Nanobody substitutions against an AAA family ATPase

The target is an AAA family ATPase from Actinomycetes.

Target sequence: MLIWINGAFGSGKTTLTEELKRRLPDALVFDPEWIGFVLRGIVPVPTGNFQDLGLWRRQVISLAVGLVEEYPGRTVIAPMTLVNPRYSQEILGGLRRAGVPLHHVFLKVSAGELERRIAARVFHPGDPERDEAARRWCRERVPECVAAVASLPGDTLVMDGERPTRDLADEVVARVGRFG

Starting nanobody, numbered sequentially rather than by an antibody scheme: QVQLVESGGGVVQPGRSLRLSCAASGSTSGIYEMGWYRQAPGKQRELVASILTDNGNTNYADSVKGRFTISRDNSKNTMYLQMNSLKPEDTAVYYCYAADAIYGRDFGGGAIIYWGQGTQVTVSS

Structure prediction before any mutation:
């Protein structure tokens, strides 16, 4: 099965993934950003967002399906912000059509809390100008990520991402353990 | 901060050539891609050409393929657009851009894009 951990930048996707991996030590962590980094080294991405590449979306589906098929009985955990409705439908729908048992988790965090978490974060140690540029980039995307909650698929597990990570992980394990 | 300054625009007759330059300055070490967009009056910006800073791989809009060549000076943070066989439909403001990646978890494919102020290219008789 595959668990997609979705949410805004700063919503706690990485922290929840680390806790889930600790509880499910045989789980495979698949970070779709790594496919994007590979593609950035091969083809230009003039929009600045590799999610806009159909190739990225196809390769994310292909690798996720391959992991589920080649490593049966292992849970795949994919932490990724995926808030564009068309891309979300393409990727998550593609996984379902391929027969992947899919759990879509969305970490809901208020705009104010996201802004506080972004402000406290260091992206580029030793380069304060680039670091502030990264924080500004994230802040500009907060409204889109918050607005995405209204259009989530009905089978999405929407959780309060401001709760302790252990409680979030308990809820995820309980949900996926019931369906296996 | 990254600053981009375009030059080389002008007014030319159809069939002639121009060479645009884009000089990058500031904190450029994270720049992985540079390129050109253009915007004609009343139209949206459209990609013209782009180049990867590491291996020189390029991309061109279909409308300019075979006529335009993007290149980069190895010793400078300067990018060029050689525009041959210019047509009236190439008339636009041309904008240089540079992309700086945001790396780390929780970033869903985004990059910081820097823009120049633009240089006018006009192709008319």
């Amino acid at each position: 099965m595959l668990i997609w951990i979705n949410g805004a930048f700063g919503s706690g996707k990485t922290t929840l993934t680390e806790e889930l991996k600790r509880r499910l030590p045989d789980a495979l962590v698949f970070d779709p950003e790594w496919i994007g980094f590979v593609l950035r080294g091969i083809v230009p991405v003039p929009t600045g967002n590799f999610q806009d590449l159909g190739l990225w979306r196809r390769q994310v589906i292909s690798l996720a399906v391959g992991l589920v098929e080649e490593y049966p009985g292992r849970t795949v955990i994919a932490p990724m912000t995926l808030v564009n409705p068309r891309y979300s439908q393409e990727i998550l729908g593609g996984l379902r059509r391929a027969g992947v048992p899919l759990h879509h988790v969305f970490l809901k965090v208020s705009a104010g809390e996201l802004e506080r978490r972004i402000a406290a974060r260091v992206f580029h140690p030793g380069d304060p100008e680039r670091d502030e540029a990264a924080r500004r980039w994230c802040r500009e995307r907060v409204p889109e990520c918050v607005a995405a909650v209204a259009s989530l698929p009905g089978d999405t597990l929407v959780m309060d991402g401001e709760r302790p990570t252990r409680d979030l992980a308990d809820e995820v394990v309980a949900r996926v353990g019931r369906f296996g | 901060q990254v600053q981009l300054v375009e030059s080389g625009g002008g007014v030319v007759q159809p069939g002639r050539s121009l060479r645009l330059s884009c000089a990058a300055s500031g904190s450029t070490s994270g720049i992985y891609e540079m390129g050109w967009y253009r915007q004609a009056p009343g139209k949206q910006r459209e990609l013209v050409a782009s180049i990867l800073t590491d291996n020189g791989n390029t991309n061109y809009a279909d409308s300019v393929k075979g006529r335009f060549t993007i290149s980069r000076d190895n010793s400078k943070n300067t990018m060029y657009l050689q525009m041959n066989s210019l047509k009236p439909e190439d008339t636009a403001v041309y904008y240089c851009y540079a992309a700086d990646a945001i790396y780390g978890r929780d970033f869903g494919g985004g990059a910081i894009i820097y823009w120049g102020q633009g240089t006018q290219v006009t192709v008319s008789s």

All structures and binding effects here are computed predictions, not measurements.

Problem 1. In the binder's CDR3, I102 packs against target A134 and W137, and the G110 backbone hydrogen-bonds to target R40. What does I102R/G110L do?

Solution. The pair is computed to be strongly unfavorable, so the starting design remains the current lead. No reliable binding pose emerges. The added bulk may crowd the interface, but neither substitution can be singled out.

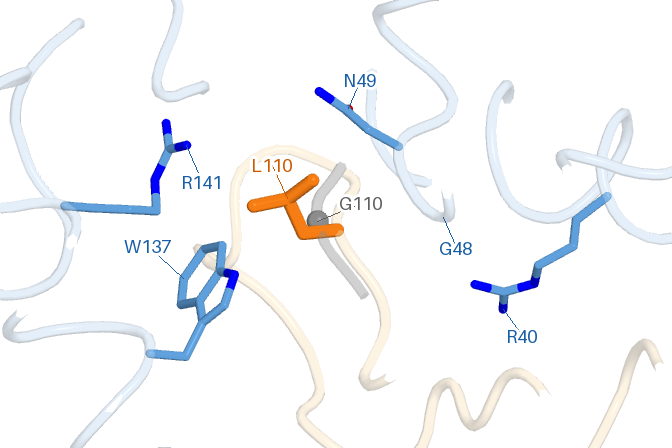
G110L near target R40, N49 and W137, with the old side chain gray, the new one orange and target residues blue. The close-ups each come from a single predicted structure, whose polar contacts are dashed; some don't hold up in repeat predictions, and the text doesn't count them.

Problem 2. Binder G30 in CDR1 grazes target R130, to which the A101 backbone hydrogen-bonds, while I102 rests on target A134 and W137. How does G30S/A101S/I102D fare?

Solution. This variant is computed to be unfavorable and is dropped. Its placement is too uncertain for contacts to explain why.

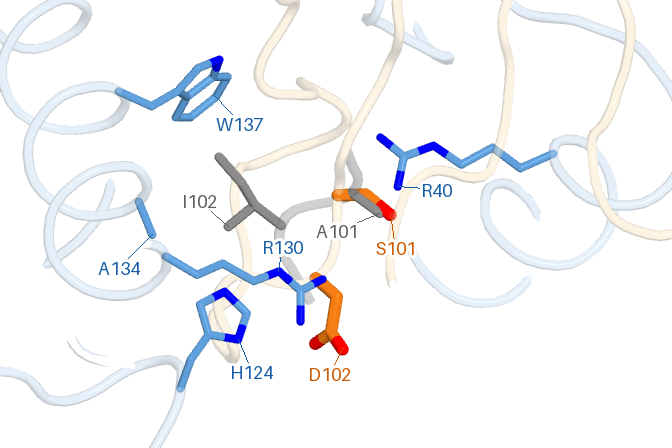
I102D and A101S overlaid on the earlier pose, near target R130, A134 and W137.

Problem 3. Binder N59 in CDR2 lies against target P44, and A101 has its backbone bond to target R130. What follows from N59I/A101V?

Solution. The change is computed to be favorable and becomes the current lead. I59 covers both target P44 and P46, while V101 gives up the hydrogen bond and only brushes the target. A nonpolar side chain plausibly suits the proline rings, although the credit cannot be divided.

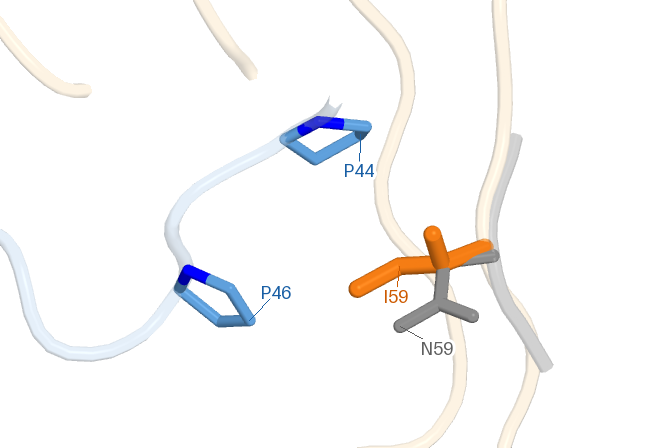
N59I beside target P44 and P46.

Problem 4. In CDR3, binder Y103 skims target F123, and G110 bonds through its backbone to target R40. Does Y103R/G110Q matter?

Solution. It is computed to be roughly neutral, and the current lead stands. R103 meets target H124, and Q110 lies against target N49 and W137, hydrogen-bonding to N49. Backbone bonds from binder 110 to R40 and from G109 to target F50 disappear, perhaps cancelling the gains.

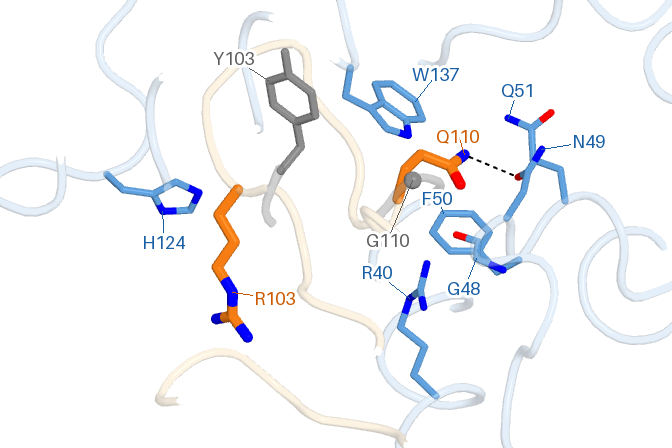
G110Q and Y103R with target R40, N49, H124 and W137.

Problem 5. Binder I102 contacts target W137, and Y114 in CDR3 has only a glancing contact with target R130. What about I102H/Y114W?

Solution. The result is computed to be unfavorable, and neither is kept. H102 still meets W137, while W114 finds no lasting partner. These small contact changes leave the decline unexplained.

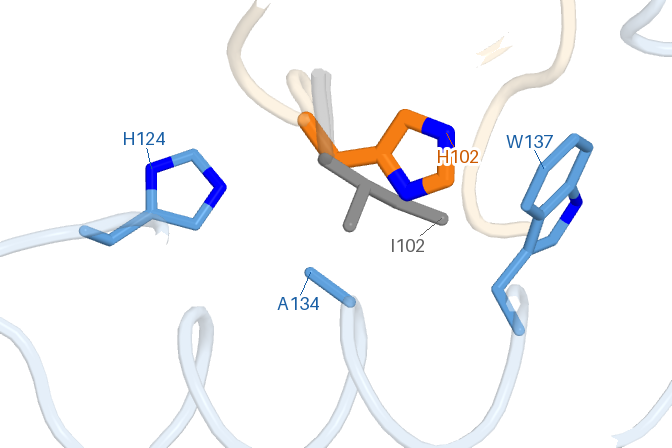
I102H near target H124, A134 and W137.

Problem 6. Binder A111 in CDR3 sits against target G48, and their backbones hydrogen-bond. What is the effect of A111Y?

Solution. Tyrosine is computed to be unfavorable, so alanine stays. Y111 reaches target N49, W137 and R141, but the backbone pairing with G48 is lost, as is that of binder G109 with target F50. The ring probably shifts the loop, and extra contacts do not compensate.

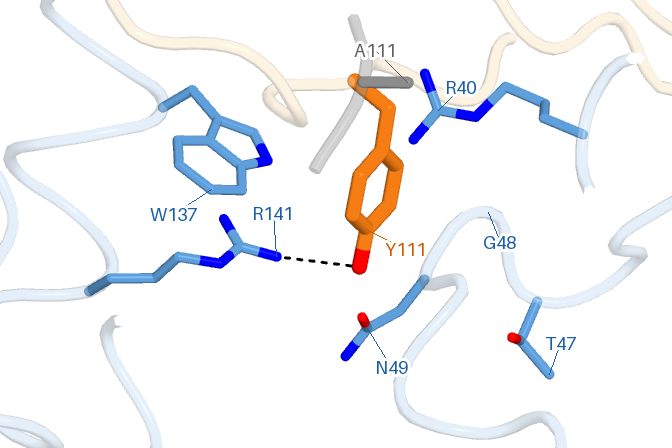
A111Y among target G48, N49, W137 and R141.

Problem 7. Binder G108 in CDR3 lightly touches target E33, Q51, M80 and T81, and G110 bonds to target R40. How does G108A/G110A compare with the current lead?

Solution. It is computed to be unfavorable and is set aside. A108 packs against target F9 and T81, and A110 meets target W137 but loses the R40 bond. Glycine allows backbone shapes that alanine resists, which may matter at one of these sites.

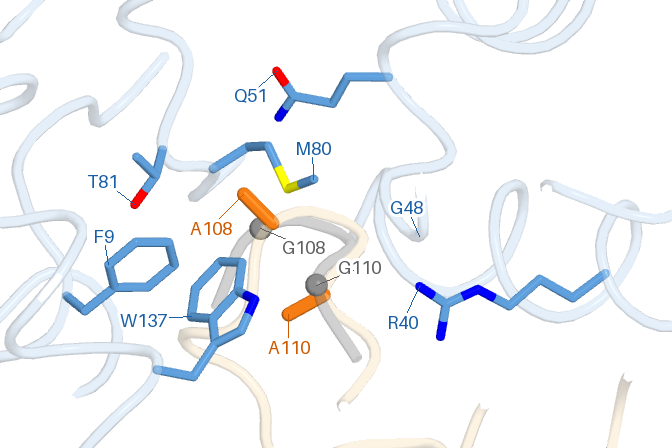
G108A and G110A with target F9, R40, T81 and W137.

Problem 8. Binder N57 in CDR2 hydrogen-bonds to the backbone of target I42. What does N57A do?

Solution. This substitution is computed to be unfavorable, and N57 is retained. Alanine merely grazes target I42 and P44. Its methyl group cannot replace the amide's hydrogen bond, the likely cause.

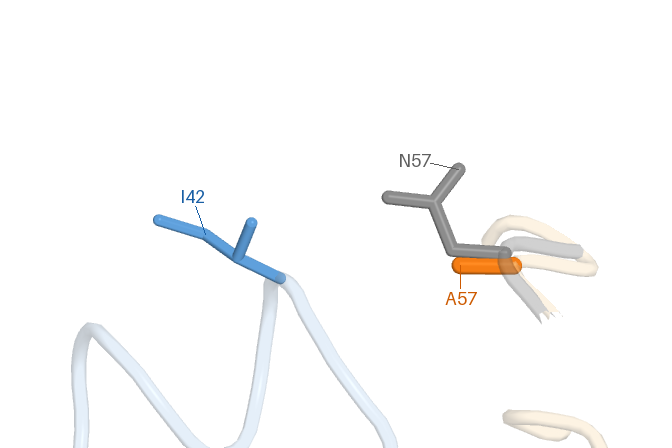
N57A beside target I42.

Problem 9. Binder S27 in CDR1 hydrogen-bonds to target D127, and Y97 at the base of CDR3 packs against target P46. What comes of S27Y/Y97L?

Solution. Together they are computed to be unfavorable, leaving the current lead unchanged. Y27 trades the hydrogen bond for packing against target R130, and L97 scarcely reaches P46. Either loss could be responsible.

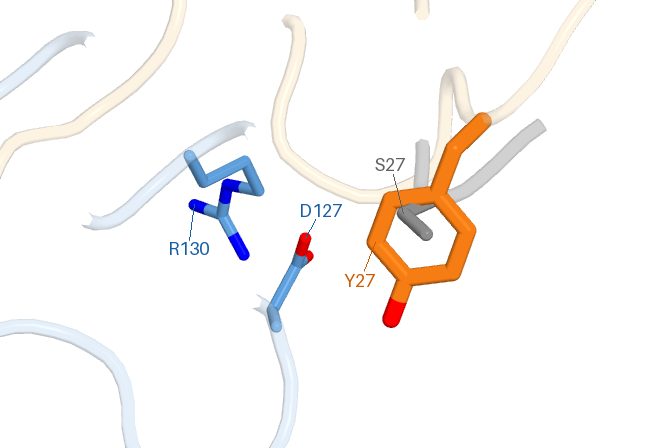
S27Y near target D127 and R130.

Problem 10. Binder A99 in CDR3 has no consistent contact with the target. How does A99Q fare?

Solution. Glutamine is computed to be favorable and joins the current lead. It hydrogen-bonds to the backbone of target V45 and P46, and binder D100, I102 and D106 also gain contacts. The longer polar side chain apparently reaches backbone groups that alanine leaves unused.

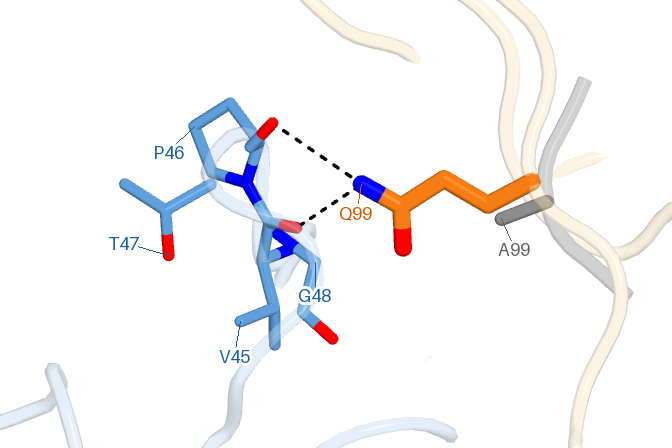
A99Q beside target V45, P46, T47 and G48.

Problem 11. In the current lead, the backbone of binder G108 hydrogen-bonds to target Q51. What happens with G108L?

Solution. The substitution is computed to be unfavorable, so glycine remains. L108 presses against target T81 and loses the Q51 bond. As in the alanine variant, the site may have little room for a side chain.

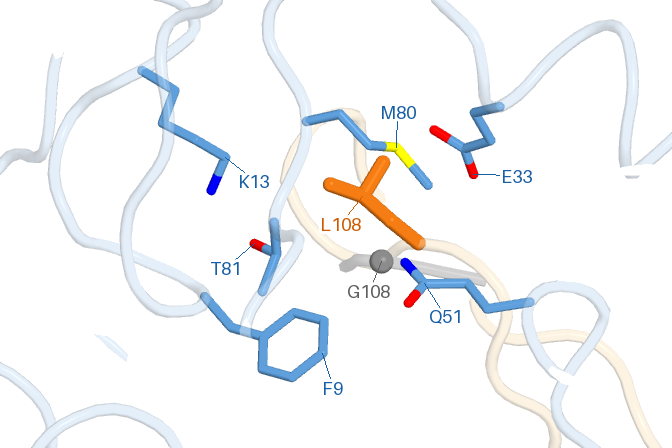
G108L among target F9, E33, Q51, M80 and T81.

Problem 12. Binder I59 spans target P44 and P46, and D100 in CDR3 forms a salt bridge with target R130. What does I59V/D100P bring?

Solution. It is computed to be strongly unfavorable and is discarded. V59 reaches only P44, P100 cannot form the salt bridge, and binder Q99 and I102 lose contacts too. Proline may distort CDR3, though the shorter valine could contribute.

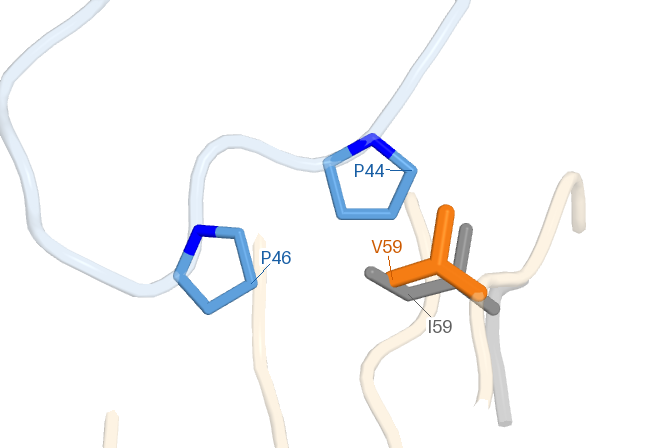
I59V beside target P44 and P46.

Problem 13. In CDR3, binder G104 brushes target E33, and the G109 backbone hydrogen-bonds to target R40 and F50. How does G104V/G109S compare?

Solution. The pair is computed to make little difference and is not adopted. V104 meets target F123, while S109 exchanges the old bonds for bonds to target E33 and packing against F37. Gains and losses seem to balance.

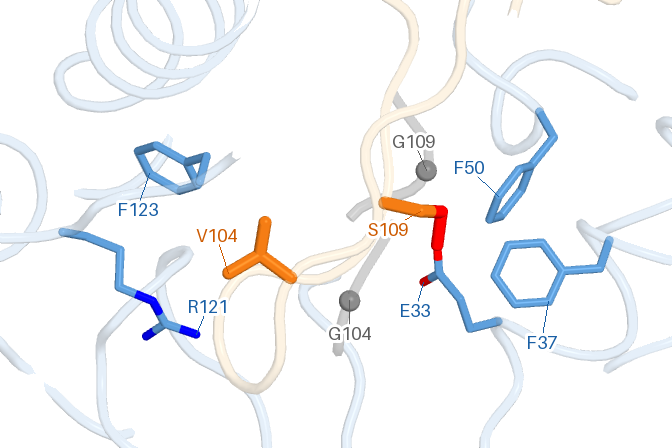
G109S and G104V near target E33, F37, F50 and F123, with the old binder overlaid on the new pose.

Problem 14. Binder S50 in CDR2 touches target P44, N57 bonds to target I42, and G108 to target Q51. What is expected of S50Y/N57L/G108T?

Solution. The trio is computed to be strongly unfavorable, and the current lead holds. No dependable pose is found. Replacing N57 and G108 is already costly one at a time, so both probably contribute, while the role of S50Y is unknown.

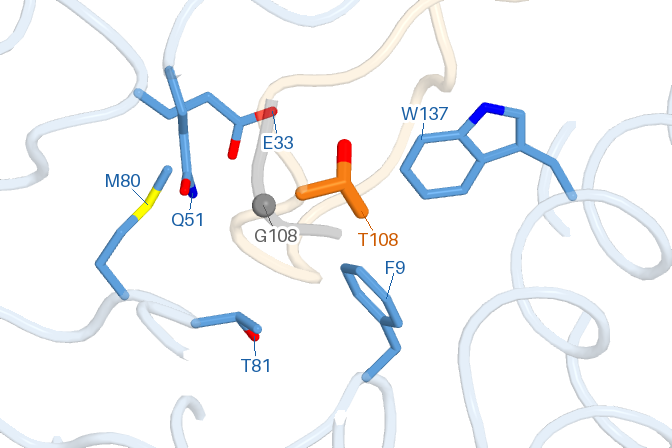
G108T near target F9, E33, Q51 and T81.

Problem 15. In CDR2, binder N55 and N57 hydrogen-bond to the backbone of target G41 and I42, respectively, and I59 covers target P44 and P46. What does N55R/N57D/I59A do?

Solution. A strongly unfavorable effect is computed, and none is kept. Both hydrogen bonds vanish, and A59 misses P46. Aspartate resembles asparagine in shape but lacks its hydrogen-bond donor, which may account for part of the loss.

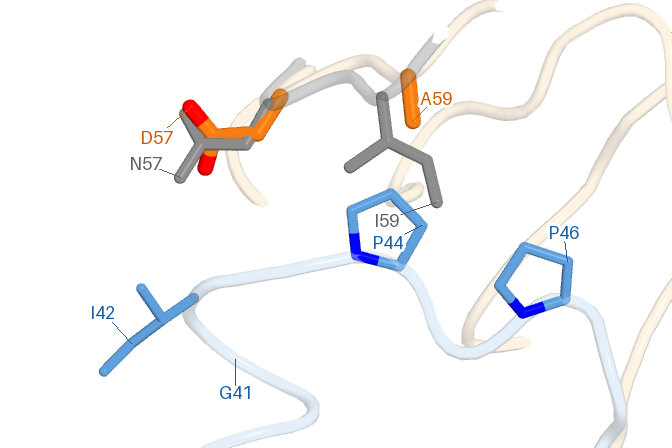
I59A and N57D with target G41, I42, P44 and P46.

Problem 16. Binder Y32 in CDR1 packs against and hydrogen-bonds to target R40, which the G110 backbone also binds, and I102 contacts target F123, A134 and W137. How does Y32E/I102D/G110Q fare?

Solution. The combination is computed to be favorable and becomes the current lead. E32 has no stable target contact, but binder Q99 gains a hydrogen bond to R40. D102 hydrogen-bonds to target H124, and Q110 lies against target N49 and W137. I102D and G110Q appear earlier in unfavorable and neutral variants, respectively, so their value may depend on the surrounding residues.

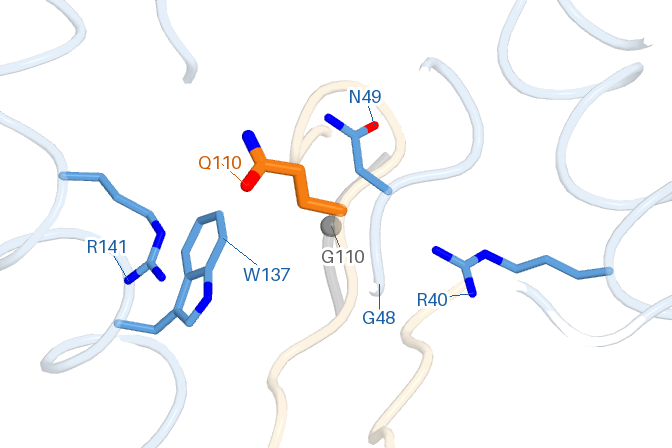
G110Q with target R40, G48, N49 and W137.

Problem 17. In CDR3, binder Y103 now rests on target F37, and R105 on target F123. What results from Y103R/R105Y?

Solution. This pair is computed to be favorable, and both enter the current lead. R103 keeps the F37 contact, while Y105 packs against target R121 and F123 and hydrogen-bonds to the backbone of V122 and F123. The new contacts suggest that tyrosine helps, although it is never tested alone.

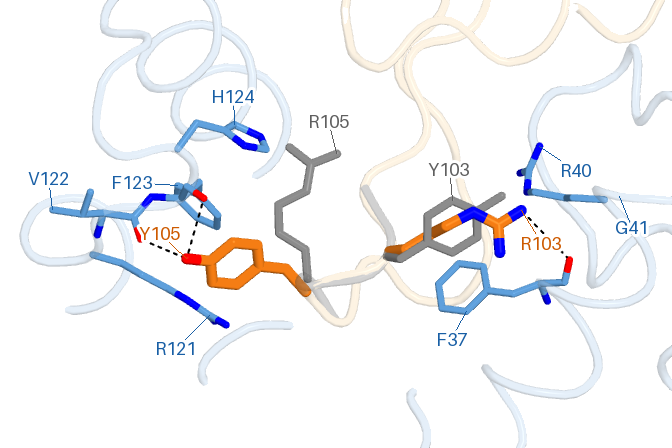
R105Y and Y103R with target F37, R121, V122 and F123.

Problem 18. Binder E33 in CDR1 lies against target P44 and V45 and bonds to the V45 backbone. Binder Y97 contacts target P46, and Q99 hydrogen-bonds to target R40, V45 and P46. What does E33P/Y97F/Q99L do?

Solution. The variant is computed to be strongly unfavorable and is dropped. It has no trustworthy pose. Proline and leucine cannot supply the old side-chain hydrogen bonds, a plausible but unproven cause.

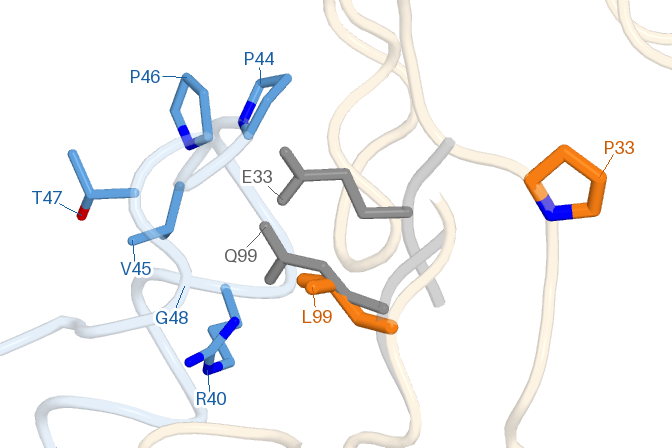
Q99L and E33P overlaid on the earlier pose, near target R40, P44, V45 and P46.

The best design overall carries Y32E/N59I/A99Q/A101V/I102D/Y103R/R105Y/G110Q. It is computed to be far more favorable than the start, with a confidently modelled interface.

Final sequence: QVQLVESGGGVVQPGRSLRLSCAASGSTSGIEEMGWYRQAPGKQRELVASILTDNGNTIYADSVKGRFTISRDNSKNTMYLQMNSLKPEDTAVYYCYAQDVDRGYDFGGQAIIYWGQGTQVTVSS

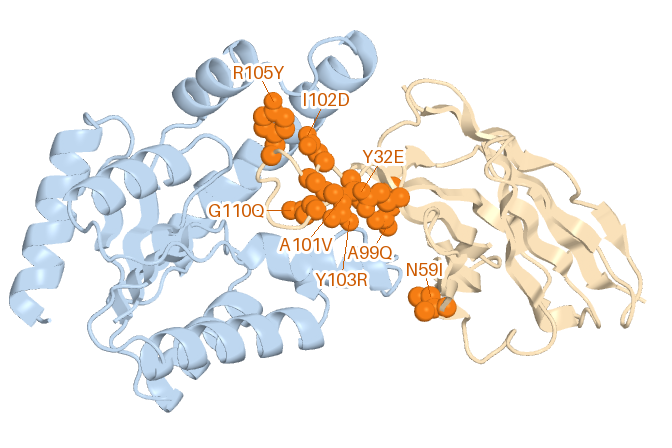
The final complex, with the target pale blue, the binder pale orange and side chains that differ from the start as orange spheres.

Along target G41 to P46, the predictions favor hydrogen bonds to the backbone from binder E33, Y37, N55, N57 and Q99, with nonpolar packing from L47, L52, I59 and Y97. Single substitutions support the amides at 57 and 99 most directly.

In CDR3, they favor a design with aspartates at 100, 102 and 106 facing target R130, H124 and K13, and aromatics at 105 and 107 against target F123, although none of these is tested alone. Binder 108 appears to need glycine and 111 a small side chain, while 110 accommodates glutamine. The predictions argue against bulk at 108 or 111 and against giving up hydrogen bonds to the target's G41 to P46 backbone, and both variants that introduce proline fare very poorly.